# Design review: a minibinder against 3-dehydroquinate dehydratase

The target was a bacterial 3-dehydroquinate dehydratase, an enzyme of the shikimate pathway.

Target sequence: MNITIINGPNLNMLGQREKEHYGDFSYKKLVDTVKEHAAYKSVDLDVFQSNHEGEIVSKIQTSESDCFIVNAGAYTHTSIAVRDALAAVSKPFLEVHISNVYARDRFRHSSYLSDIAEGVICGLGIYSYIAAIDYFVHKYSSV

Starting binder, 63 residues: MPKFVIAADFDDEDEADLDEPNAELKTYTDEDGNEVIELVLKKYILTLRFKKDGTMEFDREKK

Predicted starting complex, target first:
């Protein structure tokens, strides 16, 4: 099973609260954790991050993966382009968020992705991605 | 329309635990063949049960 994780704008800054020389250490920990879990579940995982809407659209179009796990960041709430790319490739995907977007500002309560997603998982931190991987393994690992 | 929506809303202390990779994670298959994820936090145990029909059960138990 091949899964592509799409991480949108600012996800590369995850966990950076102070000035430091190690860059995206907390994002690296996220990537390492999900890749280790995917290997344990025998999943071929591709992790992609971009701040640029067009790069995300192109990655969705060109990916050979069977399904997507999408944390589009702010583009979740604003990007018809990302929505249309996901709709056009007609591959199943889960929308994920690290935080509970429903406990934040009201403009984060609407998603351009959720009505075409198979499911939405938010508020479990890194484990939003872990649960999404296990969902796809369980659903598509029959026979 | 999505088949399920999980939105965890915890107090600030529990949300901080979710930002750290040291929450106790258990995964297993139950007797009915459902994939189960348990997250053991300071105040809660979260259970996600992925059913074969594509639905998912979510439970939050206060410790």

The site comprised the target strand V120–C122, nearby loops, and a helix running from I126 to K139. Structures and binding outcomes alike came from computational prediction, not measurement.

Each round introduced binder mutations into the parent sequence, the best design up to that point, and was judged against it.

## Round 1: F4L+L25I

Predicted affinity decreased with F4L+L25I. In the binder's first strand, F4 had rested against target L94, G119, I121 and Y135 while its backbone paired with target V120. Binder L25, in the second strand, had only grazed target I130. The variant could not be placed reliably. Leucine may have filled the aromatic ring's space poorly, although the two mutations were not separated.

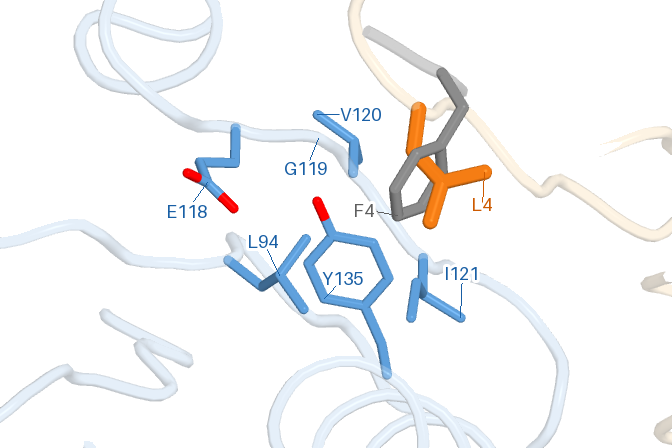
F4L is shown near target L94, I121 and Y135, with the old side chain gray, the new one orange and target residues blue. Only one of the repeated predictions is pictured each time, with dashes for its possible hydrogen bonds; the discussion ignores those that don't recur across predictions.

## Round 2: K51S+G54A

The predicted effect of K51S+G54A was neutral. In the binder's fourth strand, a marginal contact with target H138 became a backbone hydrogen bond from S51. The methyl group added at binder position 54 turned a glancing approach to target Y135 into packing against Y135 and K139. These additions brought no evident benefit, and the parent sequence was retained.

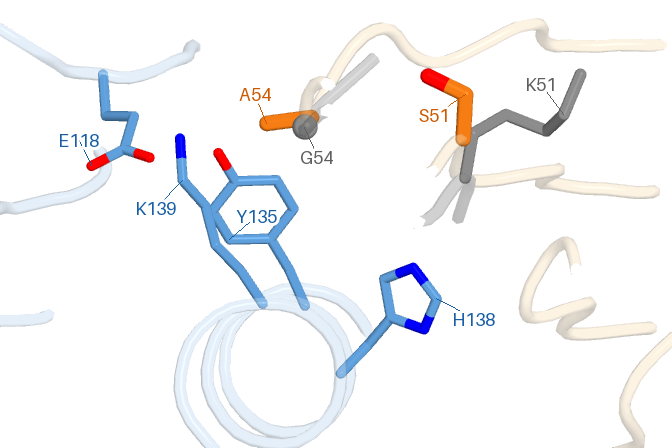
G54A and K51S are shown with target Y135, H138 and K139.

## Round 3: F50Y+K52Q

F50Y+K52Q left predicted affinity about the same. Binder Y50, in the fourth strand, preserved the ring's contacts with target Y135 and H138. It hydrogen-bonded to the target Y135 backbone, whereas F50 had bonded through its own backbone to target H138. Binder loop position 52 had no lasting contact before or after. Either ring seemed acceptable, but neither mutation was kept.

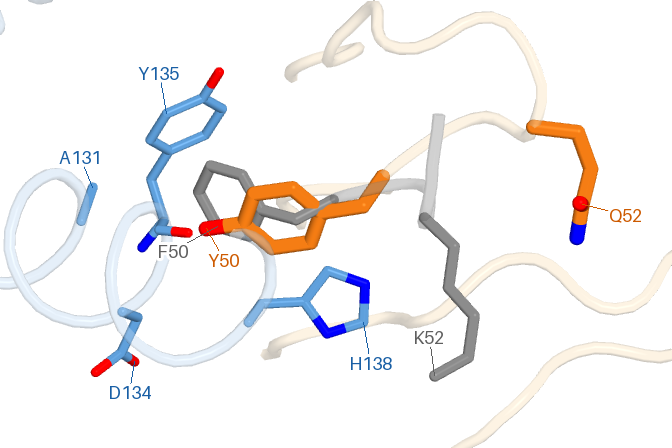
F50Y and K52Q appear with target A131, D134, Y135 and H138.

## Round 4: P2F+I6F

The calculation disfavored P2F+I6F. Binder P2 had lain against target S114 and G119, while binder I6 had touched target I121 and formed backbone hydrogen bonds with V120 and C122. No dependable bound arrangement emerged for the variant. One or both bulky rings may have crowded the closely paired backbones.

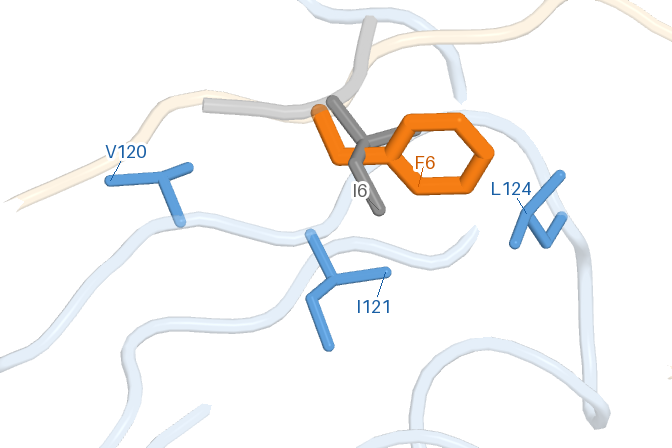
I6F is shown beside target V120, I121 and L124.

## Round 5: F4I+P21V

F4I+P21V was expected to hurt binding. Binder P21, in a loop, had only brushed target Y127, so the more obvious loss was the F4 ring between target L94, I121 and Y135. Isoleucine suits a strand but lacks that ring's reach and flat face. This explanation remained tentative because the variant's placement was uncertain.

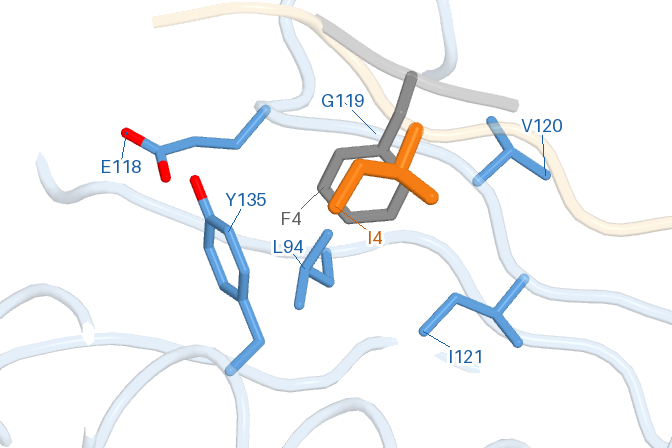
F4I is shown among target L94, G119, I121 and Y135.

## Round 6: K52P+D59S

The calculation was indifferent to K52P+D59S. Neither binder position, 52 in a loop or 59 in the fifth strand, engaged the target consistently before or after. Removing two opposite charges outside the interface apparently mattered little, and the parent sequence stood.

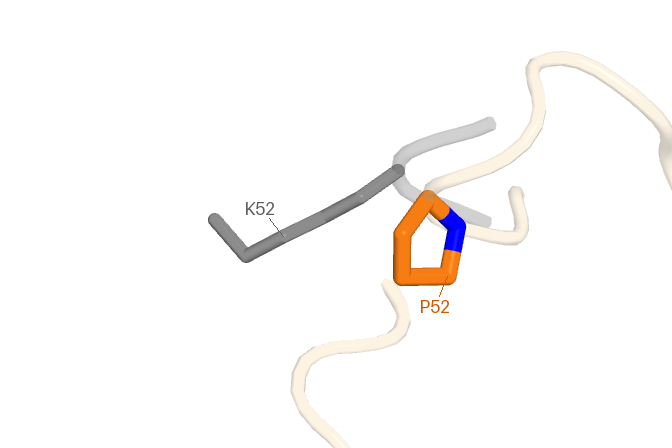
K52P is shown with the old binder laid onto the new pose and no target residue close enough to draw.

## Round 7: K3E+T27N

Predicted affinity was essentially unchanged by K3E+T27N. Binder K3 had sat near the like charge of target K139. E3 formed a salt bridge with that lysine and kept the backbone bond to target E118, but now lay near E118's negative charge, perhaps trading one repulsion for another. In the second strand, binder N27 hydrogen-bonded to target D134, which T27 had scarcely reached. Neither mutation was carried forward.

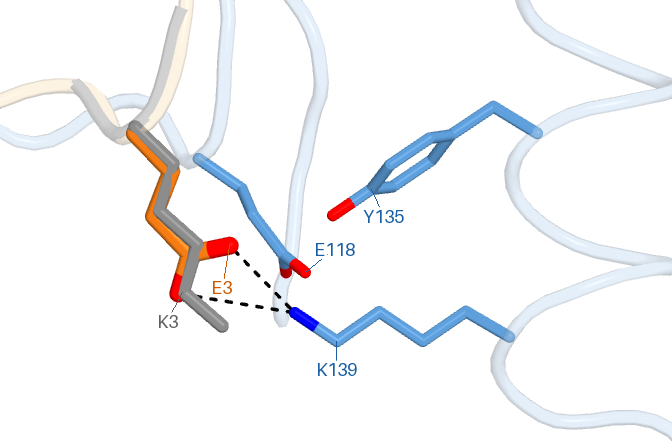
K3E appears with target E118, Y135 and K139.

## Round 8: F4V+T27R

For F4V+T27R, the predicted effect was negative. Binder T27 had made only faint contact with target K41 and D134, and the model was too uncertain to show what arginine did there. Valine, like leucine and isoleucine earlier, removed the ring at binder position 4. The pattern suggested that smaller aliphatic groups covered target L94, I121 and Y135 less well.

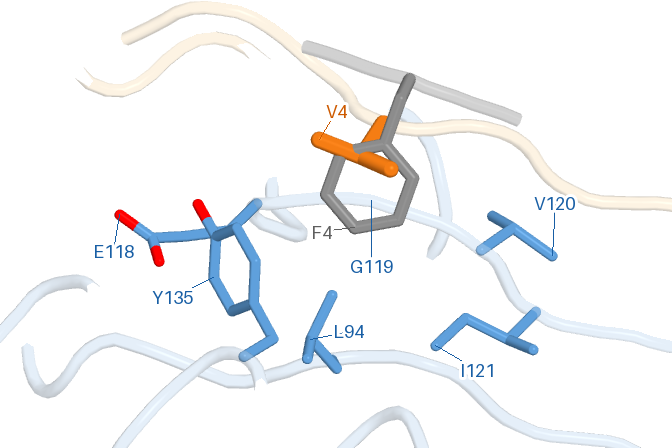
F4V is shown near target L94, V120, I121 and Y135.

## Round 9: A7G+D9P

A7G+D9P decreased predicted affinity. Binder A7 had leaned on target Y102 from the first strand, and binder D9, just beyond it, had skimmed target N100 and A103. The variant gave no trustworthy complex. Glycine adds flexibility, while proline restricts the backbone and lacks an amide hydrogen, so either could have unsettled the strand pairing.

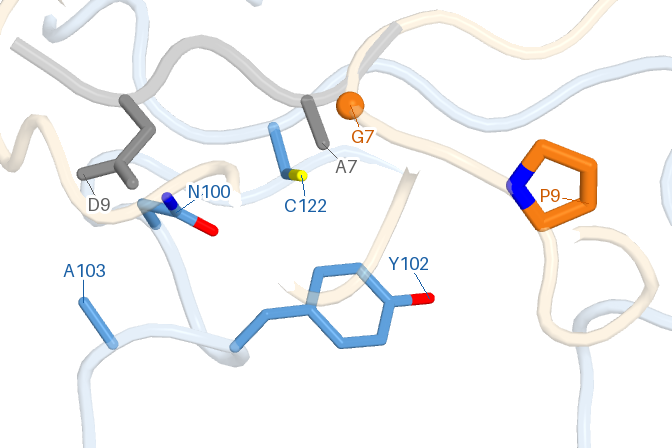
A7G and D9P are shown with target N100, Y102, A103 and C122.

## Round 10: M1G+P21G

Predicted affinity increased greatly with M1G+P21G. At the binder's amino terminus, G1 retained the backbone bond to target D115. The visible change lay around binder G21, which formed a backbone hydrogen bond to target Y127 where proline had hardly made contact. In the adjoining binder helix, L18 gained packing against target Y127, and E20 met target F25 and bonded through its backbone to target K29.

Replacing a rigid proline plausibly let this segment settle against the target, although M1G may also have contributed. Both mutations entered the parent sequence.

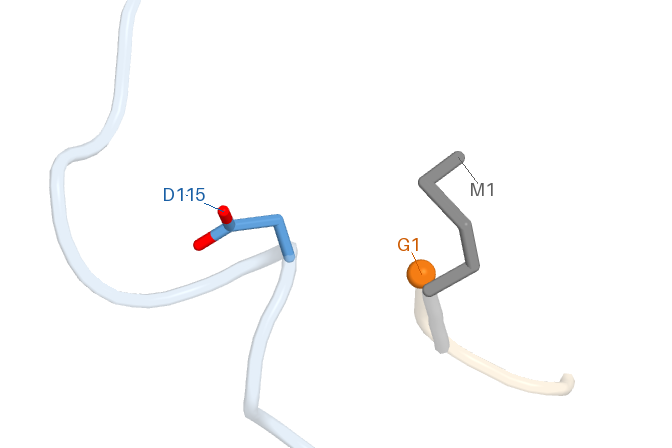
M1G is shown beside target D115.

## Round 11: D19N+I37M

The calculation favored D19N+I37M. Binder position 19, in the helix, lost its charge but stayed against target F25. In the third strand, binder I37 had contacted target A131 and D134, whereas M37 lay against target I130 and A131, a more uniformly nonpolar surface suited to methionine.

Binder F50 gained packing with target D134 and H138, and binder G54 gained a backbone bond to target Y135. Binder E35 lost both a salt bridge to target K41 and its proximity to the like-charged target D134, and the bond from binder E20 to target K29 disappeared. Both mutations were carried forward, with their separate contributions unresolved.

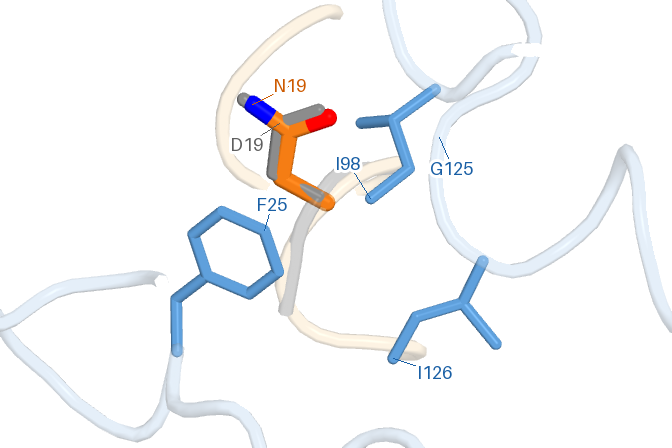
D19N appears with target F25, I98, G125 and I126.

## Round 12: G1M+G21P

The predicted effect of G1M+G21P was strongly negative. Binder M1 kept the backbone bond to target D115, but binder P21 rested against target K29 instead of bonding to target Y127. Binder L18 and E20 lost their packing with target Y127 and F25, respectively. New contacts from binder A8 to target N100 and binder L48 to target L124 evidently did not compensate. This reversal supported the interpretation of round 10.

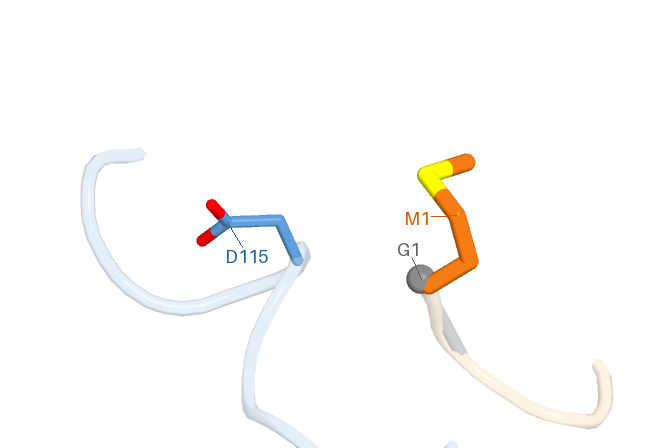
G1M is shown next to target D115.

## Round 13: D9I+M56F

With D9I+M56F, predicted affinity decreased sharply. In the parent sequence, binder D9 hydrogen-bonded to target N100, whereas isoleucine offered only nonpolar contact with target N100 and A103. In the fifth strand, binder M56 had lain against target Y135, but F56 found no stable partner. Binder G54 also lost its bond to target Y135, and binder F58 its contact with target L124. The lost polar bond, a disturbed fifth strand, or both could have accounted for the decline.

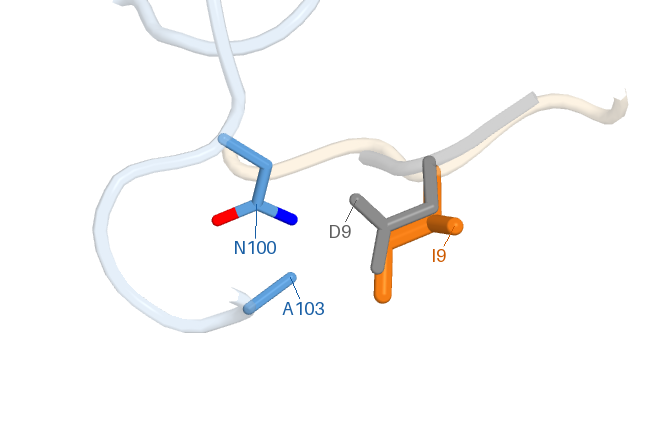
D9I is shown with target N100 and A103.

## Round 14: G1M+N19D

G1M+N19D was disfavored by the calculation. Binder positions 1 and 19 kept their respective contacts with target D115 and F25, while binder E20 regained its bond to target K29 and binder M37 reached target Y127. The contacts did not explain the result. The penalty was smaller than in round 12, which shared G1M, hinting that proline at position 21 had been costly there.

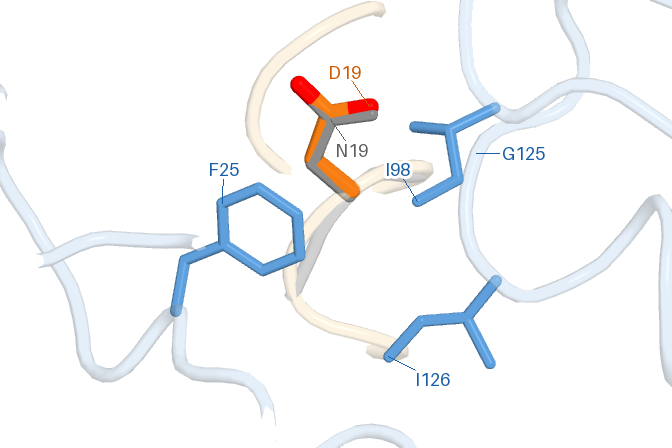
N19D is shown near target F25, I98, G125 and I126.

## Round 15: F4L+N19D

F4L+N19D was expected to hurt binding substantially. Binder L4 still touched target I121 and Y135 but no longer L94 or G119, and its backbone bonded to target E118 as well as V120. Binder G1, P2 and K3 lost contacts with target D115, V120 and E118, respectively, suggesting that the ring had helped position the amino terminus. Binder D19 stayed against target F25, although its restored charge may have added to the cost.

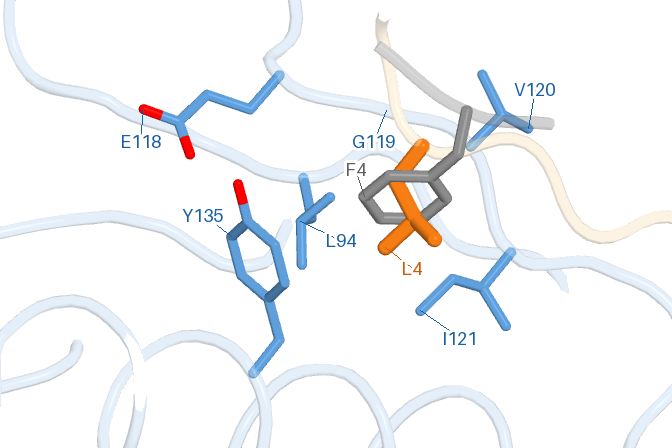
F4L appears with target L94, E118, V120, I121 and Y135.

## Round 16: A8I+L48P

A8I+L48P had a negative predicted effect. Binder I8 kept the first strand's backbone bond to target C122 without gaining any packing. Binder L48 had lightly touched target L124 and A131, and P48 made no persistent contact. Despite some new contacts elsewhere, binder N19, E35 and M37 lost packing with target F25, H138 and A131, respectively. Proline in the fourth strand may have distorted the binder's sheet, which would fit such scattered changes.

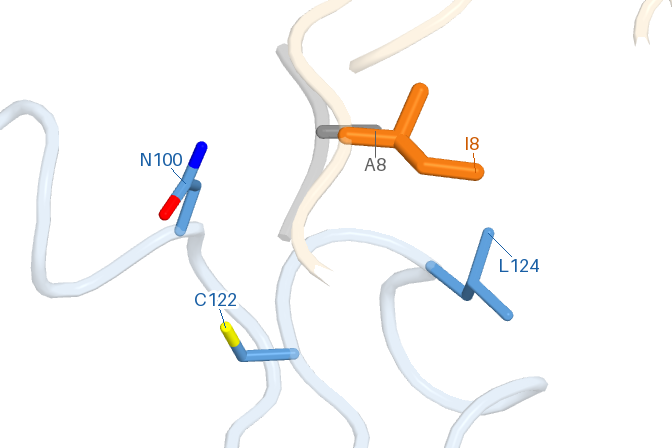
A8I is shown with target N100, C122 and L124.

## Round 17: F4L+E20S

A decrease in predicted affinity followed F4L+E20S. Binder L4 reached target L94, I121 and Y135 this time, but not G119. Binder S20 preserved the helix's contact with target F25 and added a backbone bond to target K29. The amino terminus again rearranged: binder K3 bonded to the backbone of target S114, D115 and A117, while binder G1 and P2 lost their previous contacts. The resemblance to round 15 pointed toward F4L without isolating it.

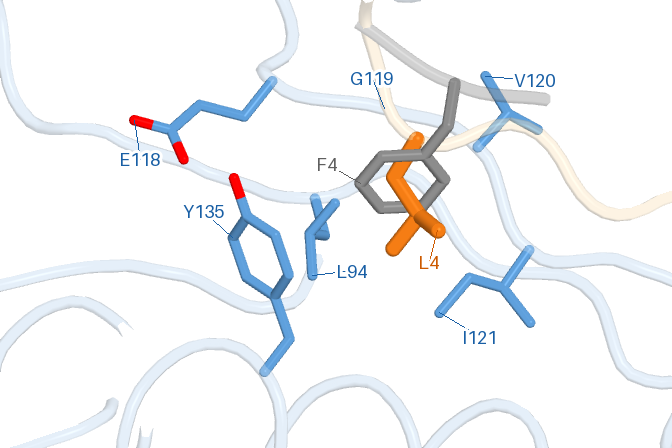
F4L is shown beside target L94, G119, I121 and Y135.

## Round 18: N19D+E20M

The calculation disfavored N19D+E20M. Binder M20 kept contact with target F25 and extended to target G23, but binder D19 now only skirted target F25, I98, G125 and I126. A charged carboxylate may have suited this largely nonpolar patch less well than a neutral amide. Every N19D variant fared worse, though each carried a second mutation.

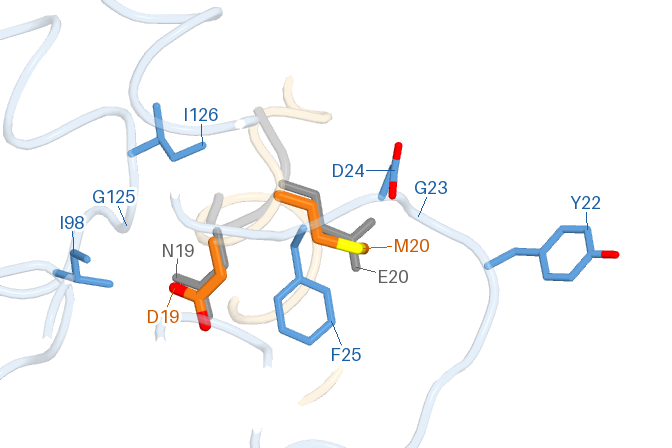
E20M and N19D are shown with target G23, F25, I98 and I126.

## The resulting design

The best design came from round 11 and carried M1G+D19N+P21G+I37M. Its predicted affinity was far higher than that of the starting binder, and its interface was modelled with confidence.

Final sequence: GPKFVIAADFDDEDEADLNEGNAELKTYTDEDGNEVMELVLKKYILTLRFKKDGTMEFDREKK

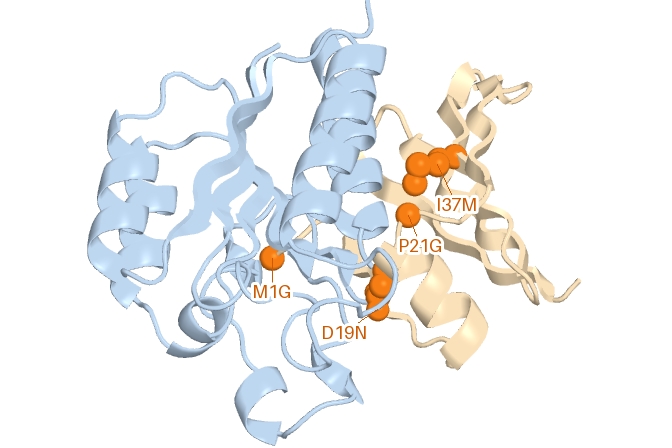
The whole final complex is shown with the target pale blue, the binder pale orange and side chains that differ from the start as orange spheres.

## What the predictions favored

The predictions favored a binder strand paired with target V120–C122 through the backbones of binder positions 4, 6 and 8, with phenylalanine at position 4 covering target L94, G119, I121 and Y135. Around target F25 and Y127, the preferred binder combined a nonpolar L18, a neutral N19 and a flexible G21. Along the target helix, it presented methionines at positions 37 and 56 and an aromatic ring at 50, where tyrosine also served. Binder D9 supplied a polar partner for target N100. Binder positions 3, 51, 52, 54 and 59 tolerated the substitutions tried.

The changes to avoid in the binder, as inferred from paired mutations, were aliphatic replacements for F4, proline at 21 and aspartate at 19. Less certainly, the predictions argued against added bulk at 2, 6, 8 or 56, glycine at 7, loss of the polar side chain at 9, and proline at 48.